Engineer: Which surface of the target does this nanobody cover? The target is the S4 RNA-binding domain of small ribosomal subunit protein uS4c from Euglena gracilis.

Target sequence: MRLDNIVHRIGFAPTIMAAKQLINHGHICVDDKVINIPSFICQPKSIIKPKKSTVSENVIQKNIESKEL

Starting nanobody: EVQLVESGGGLVQPGGSLRLSCAASGFDFSKALMSWVRQAPGKGLEWVATISSSGNEIDYVDSVKGRFTISRDNAKKSLYLQMNSLRAEDTAVYYCAAFPPPSPHDGGIIYYRGQGTLVTVSS

The predicted pose of the binder on its target:
């Protein structure tokens, strides 16, 4: 499954375009590595999380709180 | 151990209906966002539908709106896809995908996917 789709559908970003921007700017980690390619294919059991920075975590947490999960 | 087991696929004529089920275990289903994704022969994975943990937010890809209905039963830890008015382009392996909420210790989301069930829509 493409990383940009996952980021959008789990609520880290409000749109697919915003998801691509978050990824392009290095705000998303897959399996503890920053992945900046929106078309990256995530395998099952991959762990997707914000990069450990105050700005990245706050923006993504706000997006999660604005969507029911 | 996380398990997602899809069932209900098969051969159906155009215009027909199928109901897919996904039995989930090994994680807190009631807290997980759930999706259906599909892979047509020789194609990449396509997102089909997503349902929030409570069932209150539902979304579909435009090509299936009005024909497919996603639902869940949190007491039975099951996800469903009712497929009506099936077309040849709906032929695919259908996968159940689960996205459990961030861990209190890690904040990460784990992507899980089942093995899939084949839907063939053909005359």
């Amino acid at each position: 499954m493409r990383l940009d789709n996952i980021v959008h559908r789990i609520g880290f970003a409000p749109t697919i375009m915003a998801a691509k921007q978050l990824i392009n700017h290095g705000h998303i980690c897959v399996d503890d590595k920053v992945i900046n390619i929106p078309s990256f294919i995530c395998q099952p059991k991959s762990i997707i999380k914000p990069k450990k920075s105050t700005v990245s975590e706050n923006v993504i947490q706000k997006n999660i709180e604005s969507k029911e999960l | 151990e996380v398990q997602l087991v899809e069932s209900g696929g098969g051969l159906v004529q155009p215009g027909g209906s199928l109901r897919l089920s996904c039995a989930a275990s090994g994680f807190d289903f009631s807290k997980a966002l759930m999706s259906w994704v599909r892979q047509a022969p020789g194609k990449g994975l396509e997102w089909v539908a997503t349902i929030s943990s409570s069932g209150n937010e539902i979304d579909y890809v435009d090509s299936v709106k009005g024909r497919f209905t996603i639902s869940r039963d949190n007491a039975k830890k099951s996800l469903y896809l009712q497929m009506n008015s099936l077309r040849a382009e709906d032929t695919a392996v259908y996968y159940c995908a689960a996205f459990p909420p961030p861990s209190p210790h890690d904040g990460g989301i784990i992507y899980y996917r089942g093995q899939g069930t084949l839907v063939t829509v053909s005359s």

Analyst: It covers a strand beginning at target Lys45, the loop before it, a neighbouring patch of Met1, Ile6, Arg9 and Ile10, and the chain's end at Glu68 and Leu69. The binder's CDR3 loop pairs with that strand through backbone hydrogen bonds from Ile109 and Tyr111, while its CDR2 loop reaches target Arg9 and the chain's end. Numbering is sequential along each chain, without an antibody scheme. All structures and effects on binding here are computed predictions, not measurements.

Engineer: What does the binder replacement Ser52Asp do to affinity for the target?

Analyst: It reduces predicted affinity. Binder Ser52, in CDR2, only grazes target Glu68, and with aspartate the binder has no reliable placement. A negative charge beside a glutamate may be repelled, though that is an inference. The starting design remains the current lead.

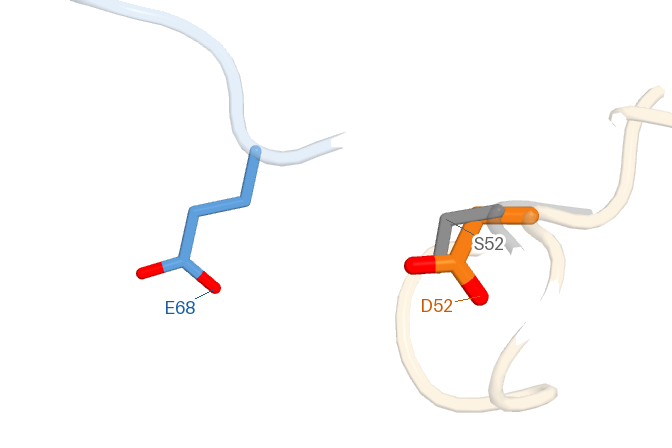
Binder Ser52Asp beside target Glu68, with the old side chain gray, the new one orange and the target's residues blue. Each close-up shows one of several predicted models, with close polar atoms joined by dashes; the text counts only contacts that most of the models share.

Engineer: Is binding diminished in the Ile110Tyr variant?

Analyst: Yes, predicted binding is diminished. Binder Ile110 lies between the CDR3 residues that pair with the target strand, and it rests against target Lys45. The tyrosine variant cannot be placed with confidence, so its contacts are unknown. Isoleucine's particular shape may suit this spot better than a long aromatic side chain, and it stays.

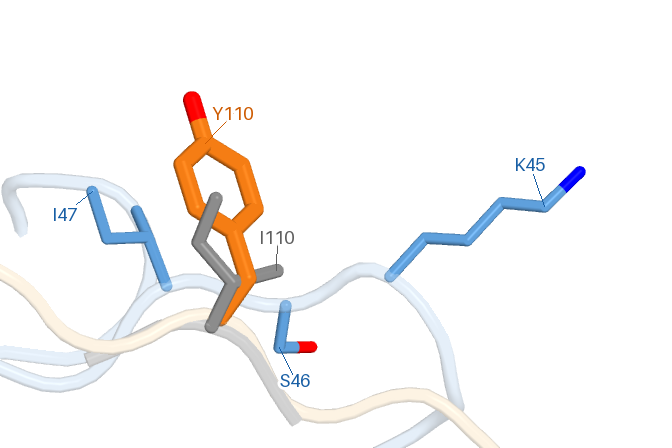
Binder Ile110Tyr with target Lys45, Ser46 and Ile47.

Engineer: I'm deciding whether to order Gly108Tyr. Does it bind better or worse than the current lead?

Analyst: Far worse; predicted binding drops sharply. Binder Gly108, in CDR3, skims target Ile47, Ile48 and Lys49, and no dependable complex emerges with tyrosine. Glycine needs little room and allows backbone angles that other residues find costly. Either property could matter where the loop meets the strand.

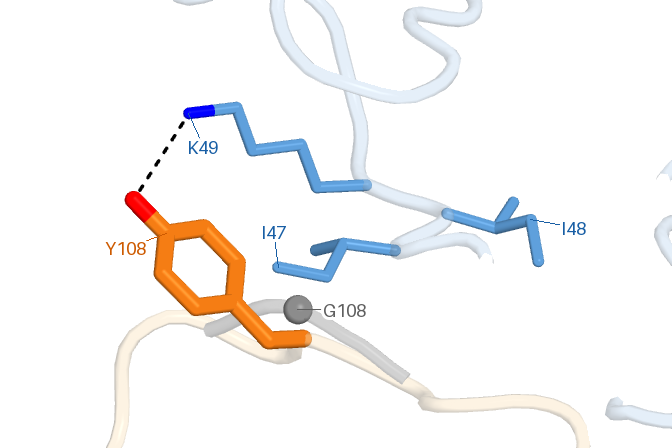
Binder Gly108Tyr with target Ile47, Ile48 and Lys49.

Engineer: Can you tell me whether Ser53Tyr improves affinity?

Analyst: No, computed affinity drops. Binder Ser53, in CDR2, makes a hydrogen bond to the backbone of target Leu69, whereas the variant's position on the target is uncertain. Tyrosine also has a hydroxyl, but holds it much farther out, so it probably cannot fit where serine does.

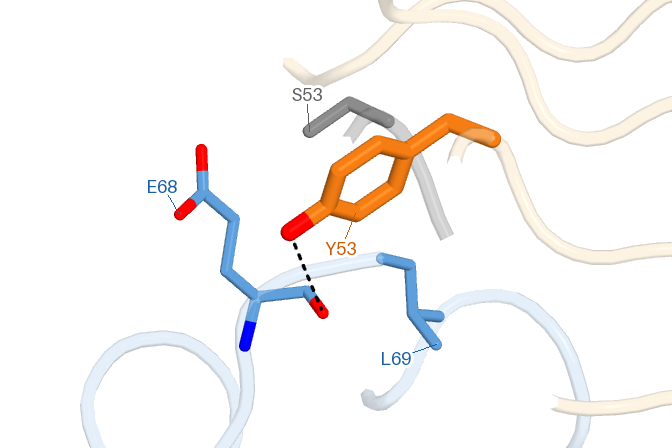
Binder Ser53Tyr with target Glu68 and Leu69.

Engineer: What does Gly108Ile do to affinity?

Analyst: It greatly reduces predicted affinity. The glycine's light touch on target Ile47, Ile48 and Lys49 gives way to an unresolved binding arrangement. Isoleucine is hydrophobic like the nearby target isoleucines, but it branches close to the backbone and may restrict the bend of CDR3.

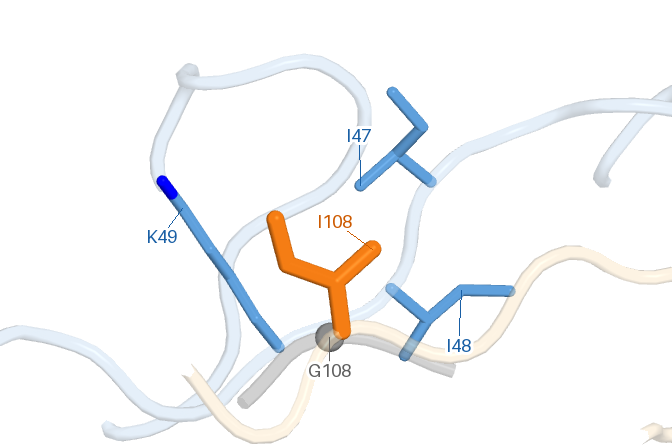
Binder Gly108Ile with target Ile47, Ile48 and Lys49.

Engineer: Is binding diminished with Gly108Asp?

Analyst: Yes, heavily so in the prediction. Aspartate could in principle pair with target Lys49, which the glycine brushes, but no trustworthy pose supports that. With aromatic, aliphatic and acidic replacements all faring badly, the likely difficulty is having a side chain here at all.

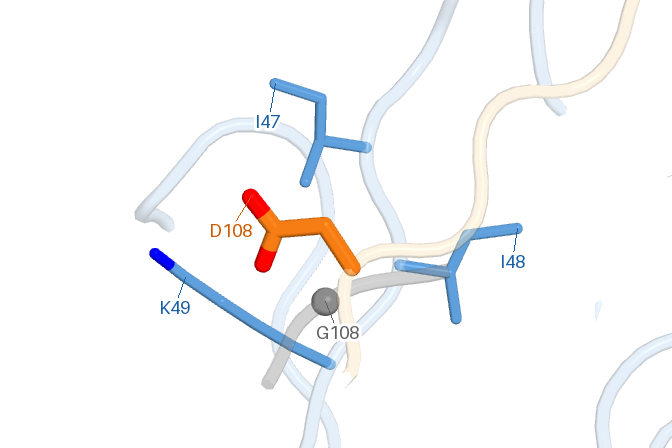
Binder Gly108Asp with target Ile47, Ile48 and Lys49.

Engineer: If I order Ser53Asp, should I expect better or worse binding than the current lead?

Analyst: Much worse; expected binding falls steeply. Where serine bonds to the backbone of target Leu69, aspartate leaves the binder without a convincing fit. A charged aspartate side chain cannot donate a hydrogen bond, and it may also be unwelcome near the acidic target Glu68.

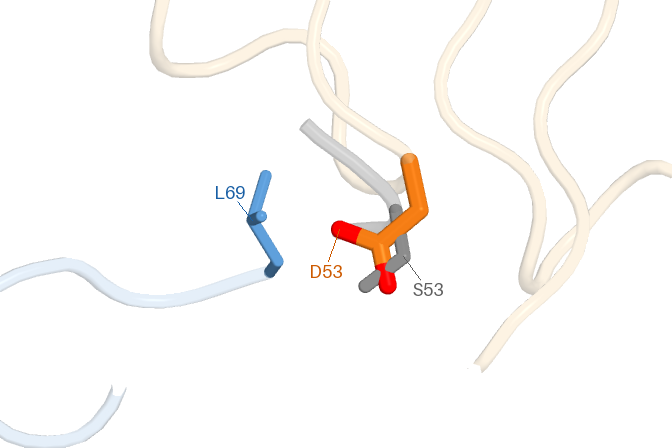
Binder Ser53Asp with target Leu69.

Engineer: Does Ile110Asn improve affinity?

Analyst: No, modelled affinity drops a long way. The binder's isoleucine lies against target Lys45, and the asparagine variant finds no settled position. Lysine has a long hydrocarbon stem beneath its charge, and a small polar amide is plausibly a poor partner for that stem.

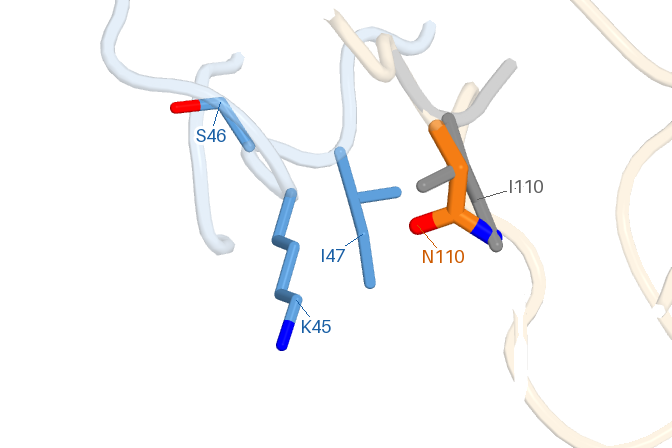
Binder Ile110Asn, with the variant laid onto the earlier design's pose, beside target Lys45, Ser46 and Ile47.

Engineer: What does Phe99Ile do to affinity?

Analyst: It lowers predicted affinity severely. Binder Phe99, in CDR3, covers target Met1 and the helix residues Ile6 and Ile10. With isoleucine, the complex is too uncertain to read. Hydrophobic character alone seems insufficient, and the patch probably needs the ring's reach and breadth. The starting design is still the current lead.

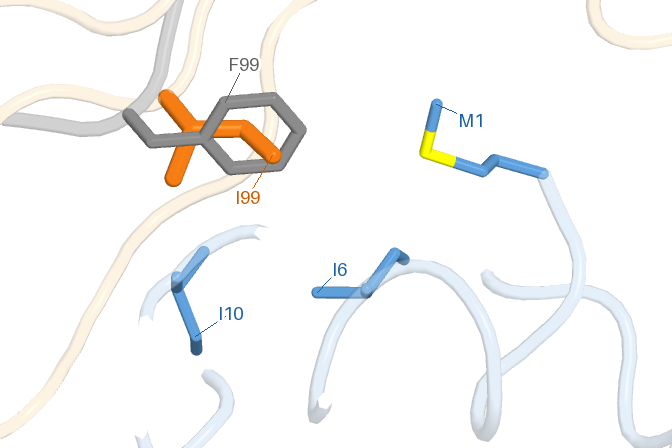
Binder Phe99Ile with target Met1, Ile6 and Ile10.

Engineer: Is binding diminished in the Pro102Ile variant?

Analyst: No, predicted binding is greatly enhanced. Binder Pro102, in CDR3, has no consistent contact with the target, whereas isoleucine settles against target Ile47. Binder Ile110 now meets that residue too, and binder Ile109 gains contact with target Ile48. In exchange, Ile109 leaves target Phe12, and binder Ser53 and Ser54 lose their hydrogen bonds to target Leu69 and Glu68.

A hydrophobic cluster on the strand appears to outweigh those losses, although removing proline may also let the loop adjust. This step is carried forward as the current lead.

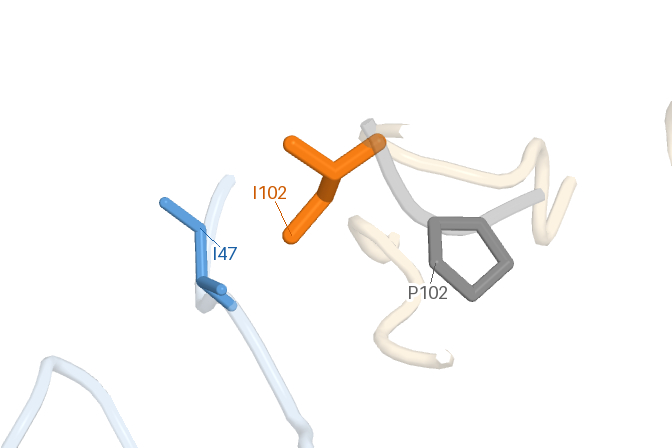
Binder Pro102Ile, with the old binder laid onto the new pose, beside target Ile47.

Engineer: I'm considering ordering Gly107Asn on that background. Does it bind better or worse?

Analyst: Better; predicted binding improves. Binder Gly107, in CDR3, hardly reaches target Phe12 and Pro50. Asparagine lies against both, extends to target Ile64 and forms a hydrogen bond with target Gln61. It seems to fill the space between strand and helix while giving its amide a polar partner. The current lead now carries Pro102Ile and Gly107Asn.

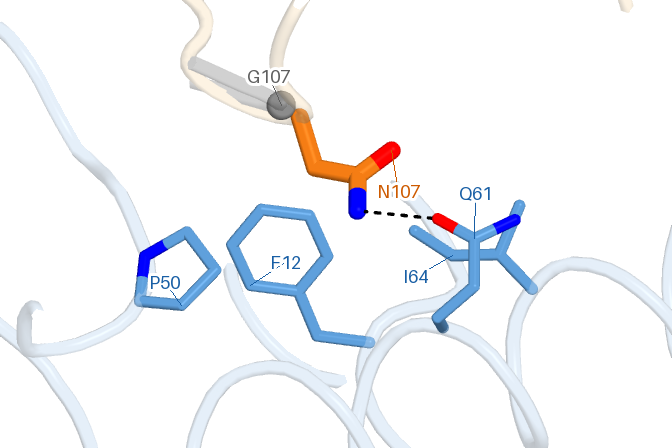
Binder Gly107Asn with target Phe12, Pro50, Gln61 and Ile64.

Engineer: Can you tell me whether Ile102Met improves affinity?

Analyst: No, computed affinity drops. Both side chains contact target Ile47, so the contacts don't explain the difference. Methionine is more flexible and may cost more to hold in place. The binder keeps Ile102.

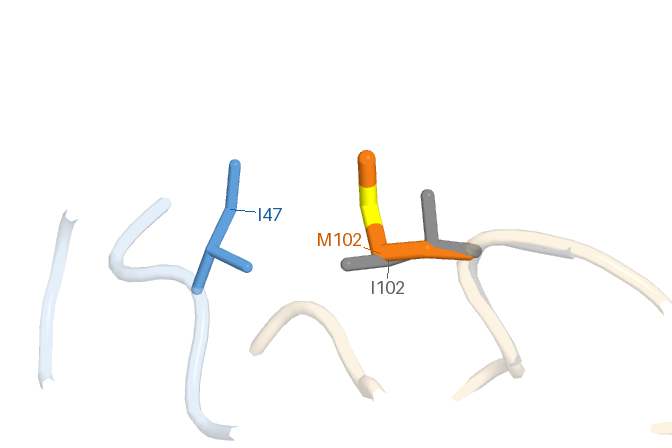
Binder Ile102Met with target Ile47.

Engineer: What does Gly108Trp do to affinity?

Analyst: It reduces predicted affinity. In the current lead, binder Gly108 passes lightly over target Ile48, Lys49 and Pro50. Tryptophan leans on Lys49, while binder Ile109 trades its packing against target Ile48 for target Phe12. The added bulk may disturb its neighbour's fit on the strand, so glycine stays.

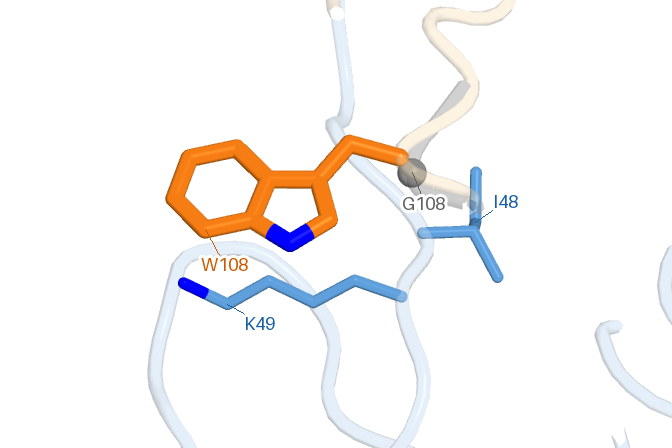
Binder Gly108Trp with target Ile48 and Lys49.

Engineer: Is binding diminished with Tyr111Trp?

Analyst: Yes, modelled binding is diminished. Binder Tyr111 nestles against target Met1, Cys42, Gln43 and Pro44, and its backbone pairs with target Lys45 and Ser46. Tryptophan keeps all of that, adding contact with target Ile6 and a hydrogen bond to the backbone of target Gln43. These contacts don't account for the decline, though the larger ring might introduce strain. Tyrosine is retained.

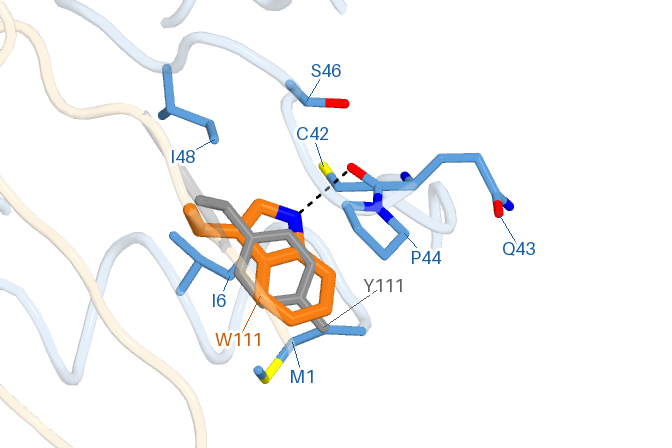
Binder Tyr111Trp with target Met1, Ile6, Cys42, Gln43, Pro44, Ser46 and Ile48.

Engineer: Before I decide on ordering Ile110Leu, does it bind better or worse than the current lead?

Analyst: Far worse; predicted binding drops markedly. Binder Ile110 spans target Lys45 and Ile47, but leucine holds only Ile47. The binder shifts on the target, its Asn107 loses target Phe12, and its Ile109 no longer packs against target Ile48.

Leucine has the same atoms as isoleucine but branches farther from the backbone. Together with the tyrosine and asparagine steps, this suggests that the position depends on isoleucine's shape and its preference for an extended backbone.

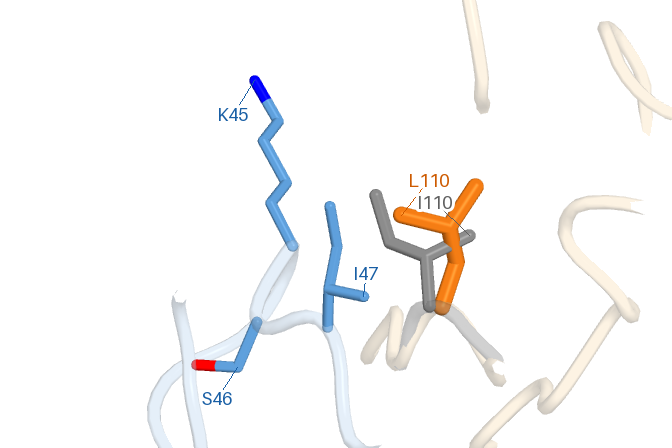
Binder Ile110Leu with target Lys45, Ser46 and Ile47.

Engineer: Does Thr50Ile improve affinity?

Analyst: No, expected affinity drops sharply. Binder Thr50, in CDR2, makes only glancing contact with target Arg9, and the variant cannot be positioned reliably. That arginine forms a salt bridge with binder Asp59 and rests against binder Trp47. A larger, wholly nonpolar neighbour might upset the arrangement, so threonine stays.

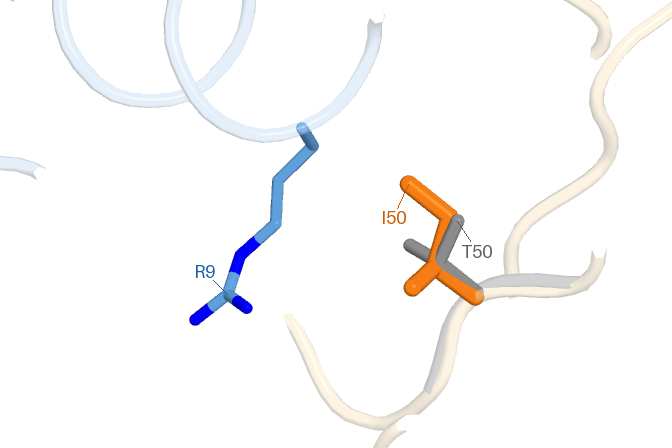
Binder Thr50Ile, with the variant laid onto the earlier design's pose, beside target Arg9.

Engineer: Which design comes out best overall?

Analyst: The one carrying Pro102Ile and Gly107Asn. Its predicted binding is far better than the starting design's, with moderate confidence in the modelled interface.

Final sequence: EVQLVESGGGLVQPGGSLRLSCAASGFDFSKALMSWVRQAPGKGLEWVATISSSGNEIDYVDSVKGRFTISRDNAKKSLYLQMNSLRAEDTAVYYCAAFPPISPHDNGIIYYRGQGTLVTVSS

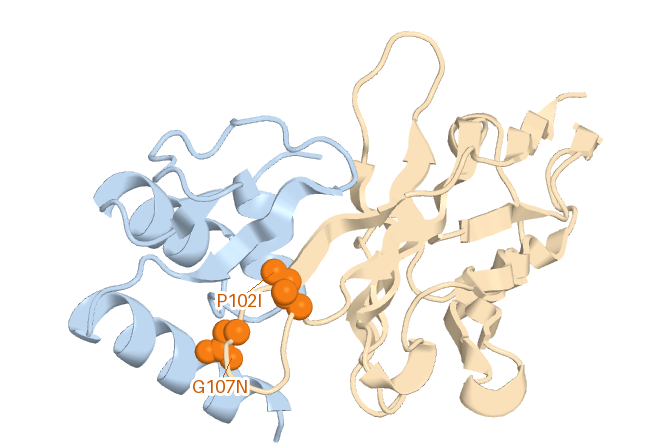
The whole final complex, with the target pale blue, the binder pale orange and the side chains from Pro102Ile and Gly107Asn as orange spheres.

Engineer: What does this target want from a binder?

Analyst: The predictions favor a CDR3 that pairs its backbone with target Lys45, Ser46 and Ile48 and surrounds that strand with well-fitted side chains. On the binder, that means isoleucines at 102 and 110 around target Ile47, tyrosine at 111 by the preceding loop, and the ring of Phe99 over target Met1, Ile6 and Ile10. They also favor asparagine at binder 107, reaching target Gln61, and glycine at binder 108.

Around that core, binder Asp59 and Trp47 hold target Arg9, binder Val37 and Leu45 meet target Met1, and binder Ile109 touches target Ile10 and Ile48. No step varies those binder positions, so their preferences remain open.

The predictions argue against a side chain at binder 108, aspartate at 52 or 53, tyrosine at 53 and isoleucine at 50. They also discourage treating hydrophobic residues as interchangeable at binder 99, 102, 110 and 111, where shape appears to matter and added contacts need not improve predicted binding.